Client: The target is a transcriptional regulator, or possibly one domain of it: MSENRVTAAFEAAREKFDSFATVCGILDISNAYAYHVMKEGEMSLPCALKMEIILEGDITWRELCPRQAAKIDVVKERMTIAL

The starting nanobody, numbered sequentially along its chain, is: QVQLVESGGGLVQAGGSLRLSCAASGRTFSIILMGWFRQAPGKEREFVAAILWNSGSAYYADSVKGRFTISRDNAKNTVYLQMNSLKPEDTAVYYCAALSLNLGSPGRAGYFYWGQGTQVTVSS

The predicted pose of the binder on its target:
Amino acid sequence: MSENRVTAAFEAAREKFDSFATVCGILDISNAYAYHVMKEGEMSLPCALKMEIILEGDITWRELCPRQAAKIDVVKERMTIAL
Amino acid sequence: QVQLVESGGGLVQAGGSLRLSCAASGRTFSIILMGWFRQAPGKEREFVAAILWNSGSAYYADSVKGRFTISRDNAKNTVYLQMNSLKPEDTAVYYCAALSLNLGSPGRAGYFYWGQGTQVTVSS
């Protein structure tokens, strides 16, 4: 399994909350989904937001769902033009 | 903003019991989890127990399973930690924690709030 920010986040969260099972419970996800997102390096936006809060900002939601973050940034830039 | 106030700490002999309370006030409607962490002198803060606000599902550190019980009173926005069969190793400052979601801003996920801490000292 490659090192990525999602894997690093789950390891940090497991250390903070004592077990992988507790982390998955707090995130309201299955173990299978957790392993899937660690493999892919991209978690859902709602899950990424919860993880950032859990880790008190040590790993950001943008690092946890970089593809979604990129899409959001493009939309926001187009919508922030004040005329 | 959420404020957390712990109470119920004190001095107790090994084998004894204590019940901690933590009352949440302020913008409590966005809280999704409350729980307890502890920190002994010279050690890192460690997880003790958490309870999911809506479902009531509880999670415990391995070192406290079977001895501690977390519970909640949603009407009072309060969580409790019943600590039984206390050991000297349980001596620490116990911090209440709450996790809330920020639904109004994509640049800010939410908040992890901490209480002031309450001292628990277990003598042999």
């Amino acid at each position: 399994m490659s090192e990525n920010r999602v894997t690093a986040a789950f390891e940090a969260a497991r250390e903070k909350f004592d077990s992988f099972a507790t982390v998955c419970g707090i995130l309201d996800i299955s173990n299978a989904y957790a392993y899937h997102v660690m493999k892919e390096g991209e978690m859902s936006l709602p899950c990424a937001l919860k993880m950032e809060i859990i880790l008190e900002g040590d790993i950001t939601w943008r690092e946890l769902c970089p593809r979604q973050a990129a899409k959001i940034d493009v939309v926001k830039e187009r919508m922030t033009i004040a005329l | 903003q959420v404020q957390l106030v712990e109470s119920g700490g004190g001095l107790v002999q090994a084998g004894g019991s204590l019940r901690l309370s933590c009352a949440a006030s302020g913008r409590t409607f966005s809280i999704i989890l409350m729980g307890w962490f502890r920190q002994a002198p010279g050690k890192e803060r460690e997880f003790v127990a958490a309870i999911l606000w809506n479902s009531g599902s509880a999670y415990y550190a391995d070192s406290v399973k079977g001895r501690f019980t977390i519970s909640r009173d949603n009407a009072k926005n309060t969580v409790y930690l019943q600590m039984n069969s206390l050991k000297p190793e349980d001596t620490a400052v116990y911090y209440c924690a709450a996790l809330s979601l920020n639904l109004g801003s994509p640049g800010r996920a939410g908040y992890f709030y901490w209480g002031q801490g309450t001292q628990v000292t277990v003598s042999s």

Consultant: Every binding verdict here comes from assessing a computed structure, so neither structures nor outcomes are measured.

Client: What does Y59Q in the binder's CDR2 do?

Consultant: Predicted affinity is much lower. Y59 rests against the target's T22 and G25, and with glutamine there is no reliable pose. Glycine leaves a helix surface exposed, and a flat ring probably covers it better than a flexible amide.

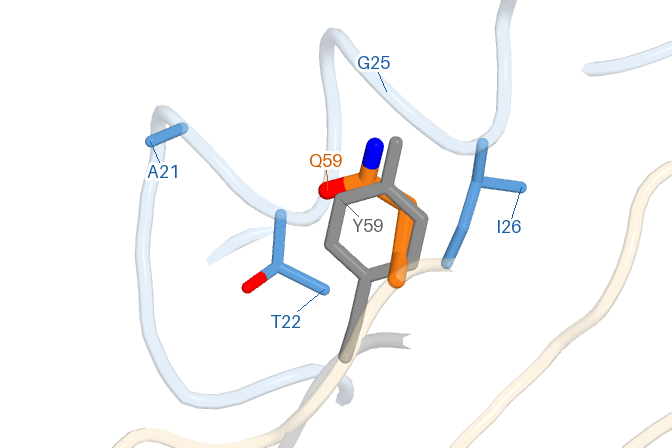
Y59Q near target A21, T22, G25 and I26, with the old side chain gray, the new one orange and target residues blue. The close-ups each come from a single predicted structure, whose polar contacts are dashed; the discussion ignores those that don't recur across predictions.

Client: And F112N, in CDR3?

Consultant: This also gives much lower predicted affinity. F112 sits among the target's K16, F17, I53, I54 and E56, while the asparagine variant has no dependable placement. A small polar group seems a poor substitute in these largely hydrophobic surroundings.

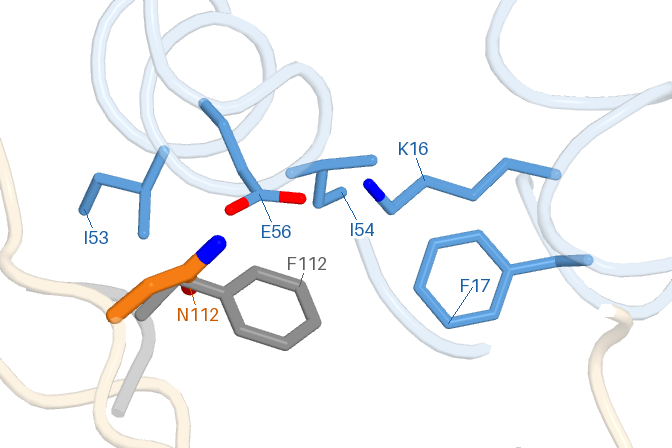
F112N laid onto the earlier pose, with target K16, F17, I53, I54 and E56.

Client: How about L52H/P106W, in CDR2 and CDR3?

Consultant: The pair lowers predicted affinity. L52 only grazes the target's G25 and I26, whereas histidine hydrogen-bonds to the backbone of both and lies against I26. Neither residue at binder position 106 keeps a steady contact. The added bonds don't explain the loss, and neither swap can be blamed individually.

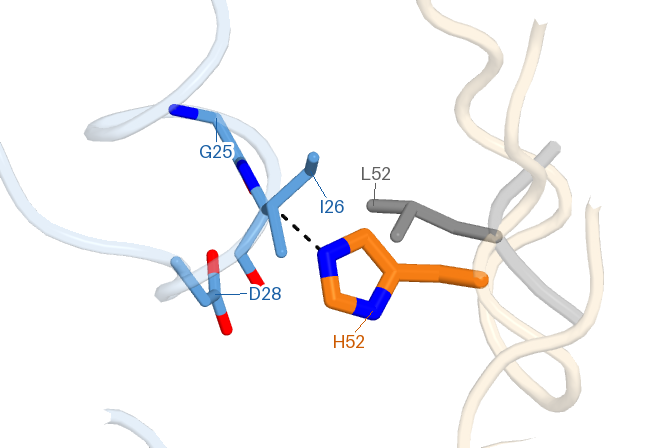
L52H beside target G25, I26 and D28.

Client: What happens with G107L/G110R, both in CDR3?

Consultant: Predicted affinity falls sharply, and no trustworthy pose emerges. G107 has no steady target contact, and G110 just brushes the target's I53. Glycines allow tight turns and take little room, so larger residues might distort the loop or crowd the interface, though either swap could be responsible.

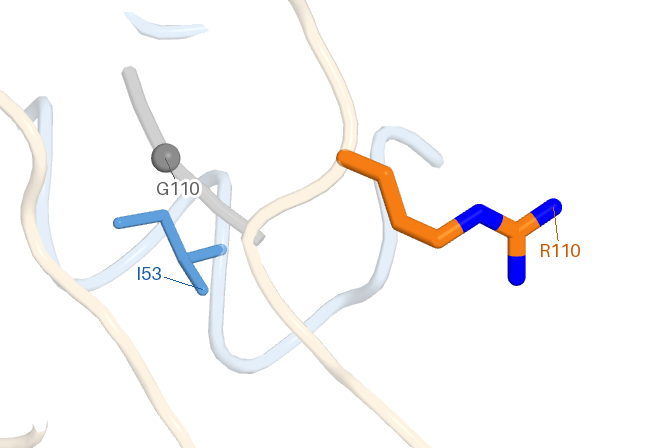
G110R laid onto the earlier pose, with target I53.

Client: What about A58T/L101Q, in CDR2 and CDR3?

Consultant: Predicted affinity is higher, and this candidate becomes the working design. Binder position 58 has no steady contact before or after, and Q101 skims the target's K50 and I53 just as leucine does. The contacts don't account for the gain or show which swap matters.

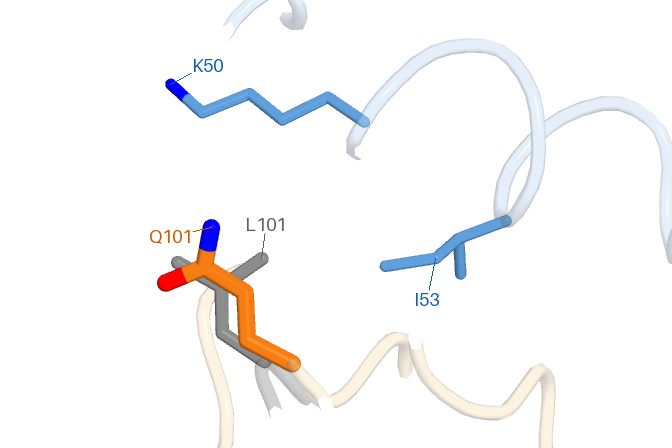
L101Q beside target K50 and I53.

Client: With those swaps kept, what does Y111K do in CDR3?

Consultant: It brings predicted affinity down. Tyrosine and lysine both make only glancing contact with the target's I53, so the interface offers no clear explanation. The ring may help support the loop itself.

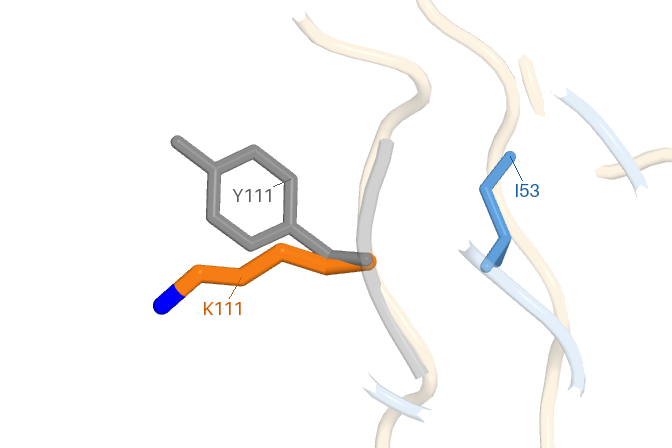
Y111K near target I53.

Client: And A109R, in the same loop?

Consultant: Predicted affinity ends up far lower. A109 nestles against the target's L49; arginine loses that contact and merely brushes the target's E52, without a salt bridge. A compact nonpolar group appears to suit this spot better than a long charged one.

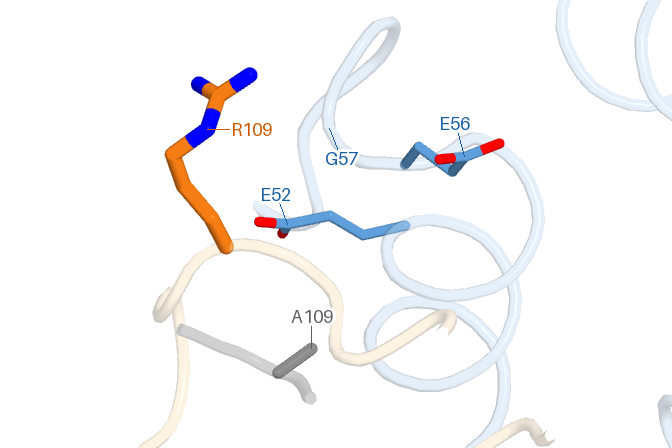
A109R with target E52, E56 and G57, the old binder laid onto the new pose.

Client: How does F112I fare?

Consultant: Its predicted affinity is much lower. In the working design, F112 contacts the target's K16, F17, I54 and E56, and isoleucine yields no convincing pose. Being hydrophobic is apparently not enough here; the ring's size and flatness probably count too.

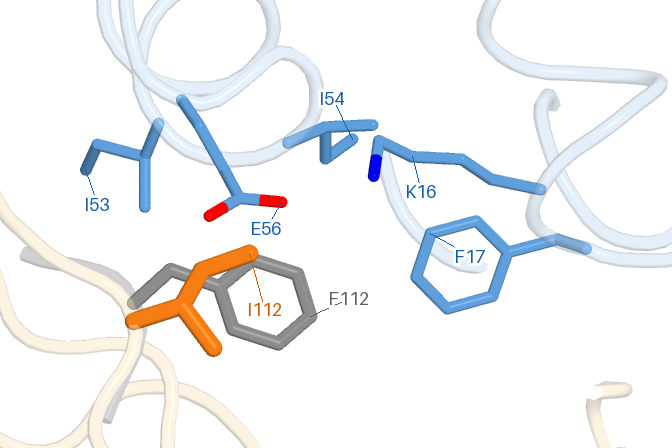
F112I among target K16, F17, I53, I54 and E56.

Client: What about Y59M?

Consultant: There is a large drop in predicted affinity. Tyrosine's packing against the target's T22 and G25 gives way to an uncertain pose. Since nonpolar methionine fares poorly just as glutamine does, the missing ring is a likelier cause than polarity.

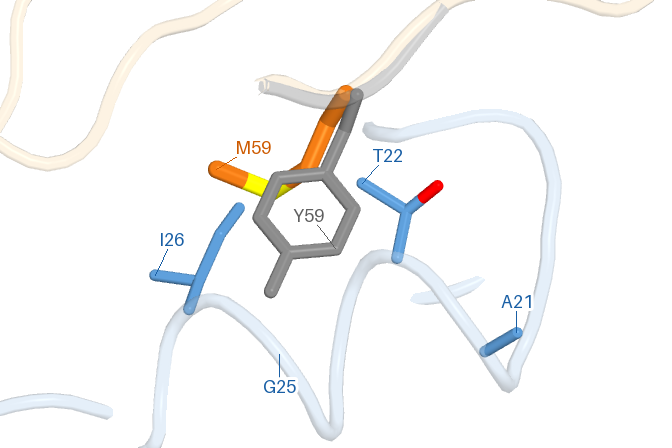
Y59M laid onto the earlier pose, with target A21, T22, G25 and I26.

Client: And Y59K/G110M together?

Consultant: Predicted affinity is far lower. The binder adopts a different pose: K59 leaves the target's T22 and G25, lying against E56 and forming a salt bridge with the target's D58. M110 trades glycine's faint touch on I53 for the target's F17, T22 and I26. These contacts belong to a rearranged complex and seem not to make up for the original fit. The two swaps' effects can't be separated.

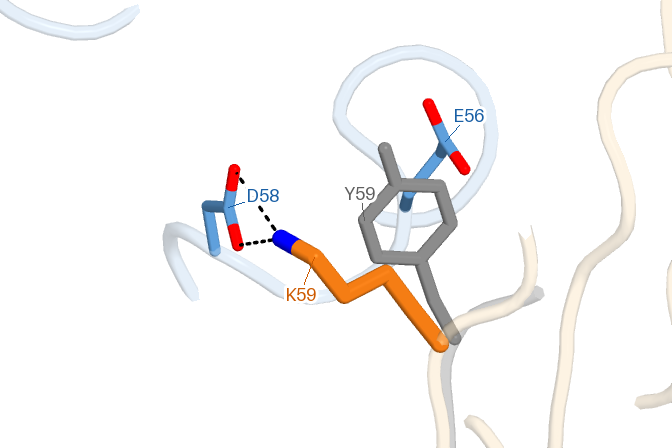
Y59K with target E56 and D58, the old binder laid onto the new pose.

Client: What does I32V do in CDR1?

Consultant: It lowers predicted affinity greatly. I32 leans on the target's K50, while valine, one carbon shorter, holds no steady contact. Lost reach may contribute, although that contact alone hardly explains so large a change.

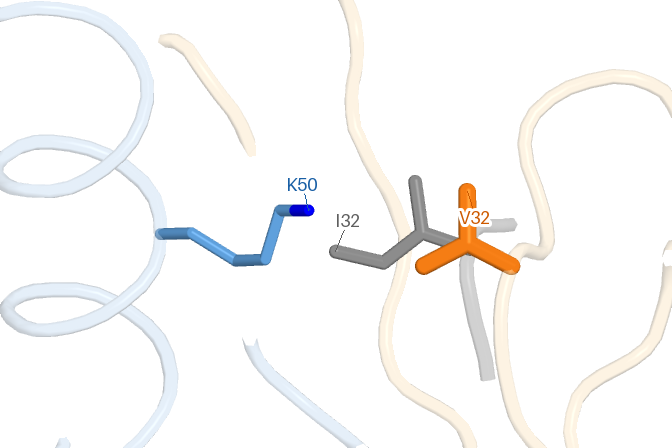
I32V near target K50.

Client: How about G110K on its own?

Consultant: Predicted affinity is much lower again. Glycine sits at the edge of the target's I53, and lysine leaves the pose unresolved. This isolates position 110 and, consistent with the candidates carrying arginine or methionine there, suggests little tolerance for a long side chain.

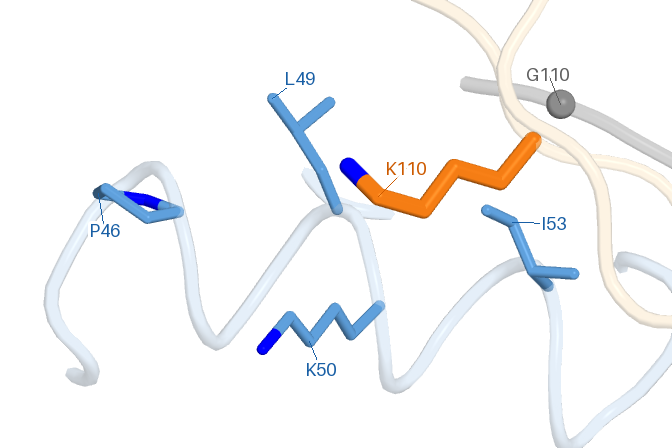
G110K laid onto the earlier pose, with target P46, L49, K50 and I53.

Client: And F112V?

Consultant: Valine sends predicted affinity far down. No reliable arrangement replaces phenylalanine's contacts with the target's K16, F17, I54 and E56. Like asparagine and isoleucine, valine is smaller and has no ring, so it probably cannot span this patch.

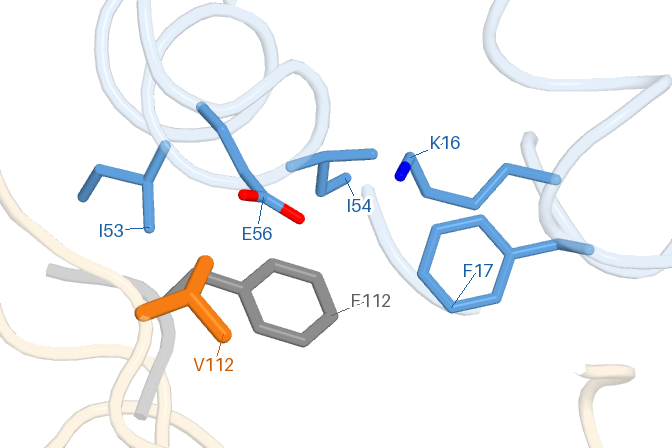
F112V among target K16, F17, I53, I54 and E56.

Client: What comes of L99M, in CDR3?

Consultant: Predicted affinity rises, making this the working design. Leucine contacts the target's I53 and I54; methionine keeps both and also reaches I26 and K50. Its longer, unbranched chain may mould better to this mostly nonpolar surface. The gain comes even though binder I32 loses its packing with K50, and F112 its packing with I54.

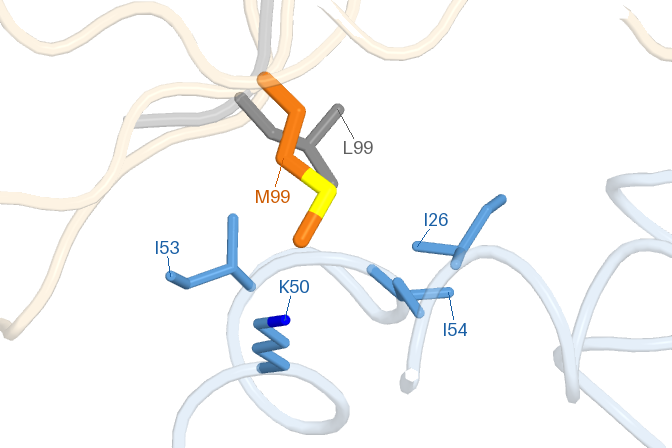
L99M among target I26, K50, I53 and I54.

Client: With M99 in place, what about Y111P?

Consultant: That candidate has much lower predicted affinity. Y111 only skims the target's I53, yet proline leaves no credible pose. Proline restricts the backbone and lacks an amide hydrogen, so it may bend CDR3 beside F112. Together with the lysine result, this hints at a structural role for the tyrosine.

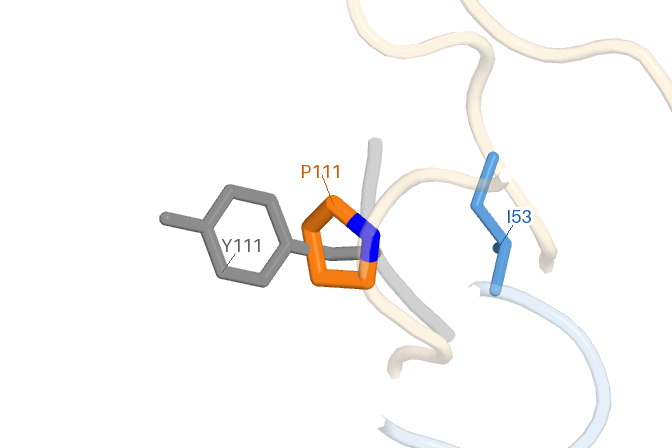
Y111P laid onto the earlier pose, with target I53.

Client: And L52K, in CDR2?

Consultant: Predicted affinity is higher, so the swap joins the working design. L52 by now rests on the target's I26; lysine instead hydrogen-bonds to the backbone of G25 and forms a salt bridge with the target's D28. Elsewhere, binder L33 gains contact with F17 and M99 loses I26. The candidate with histidine also bonds to that backbone, so the charge pairing may be the difference, though P106W clouds the comparison.

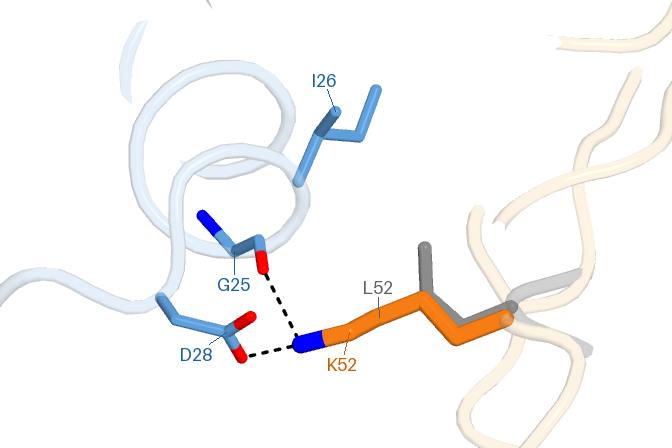
L52K beside target G25, I26 and D28.

Client: Which design is best overall?

Consultant: The one carrying L52K/A58T/L99M/L101Q, which has a confidently modelled interface and far higher predicted affinity than the start. Its sequence is: QVQLVESGGGLVQAGGSLRLSCAASGRTFSIILMGWFRQAPGKEREFVAAIKWNSGSTYYADSVKGRFTISRDNAKNTVYLQMNSLKPEDTAVYYCAAMSQNLGSPGRAGYFYWGQGTQVTVSS

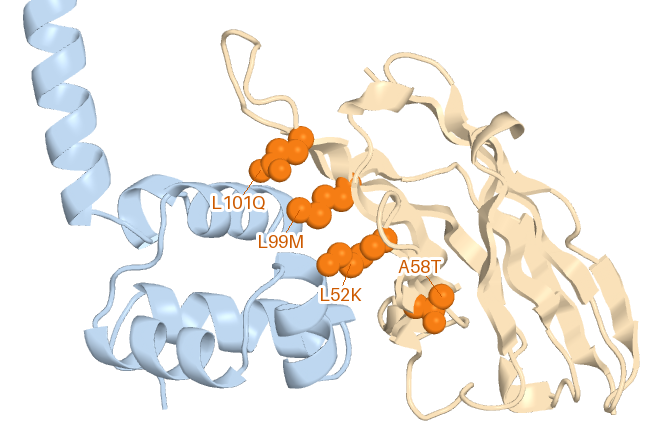
The whole final complex, target pale blue and binder pale orange, with side chains that differ from the start as orange spheres.

Client: So what does this target want from a binder?

Consultant: The predictions favor aromatic and hydrophobic coverage of its helices, with polar partners for nearby loop residues. They most clearly prefer a ring at binder position 112, against the target's K16, F17 and E56, and at 59, over T22 and G25. They also favor flexible methionine at 99 against K50, I53 and I54, small alanine at 109 against L49, and positive lysine at 52 reaching G25 and D28. T58 and Q101 are supported only as a pair, with Q101 ending up against the target's K50 and I53.

Binder L33, F37 and F47 surround the target's F17, A61 and D62 meet its D18, and W114 hydrogen-bonds to its E56. No candidate swaps these, so their importance is inferred from contacts alone.

The predictions argue against removing the rings at binder positions 59, 111 or 112, putting long side chains at 109 or 110, or shortening I32. Residues that hardly touch the target can still matter, and new hydrogen bonds or salt bridges appear useful only when the surrounding fit is preserved.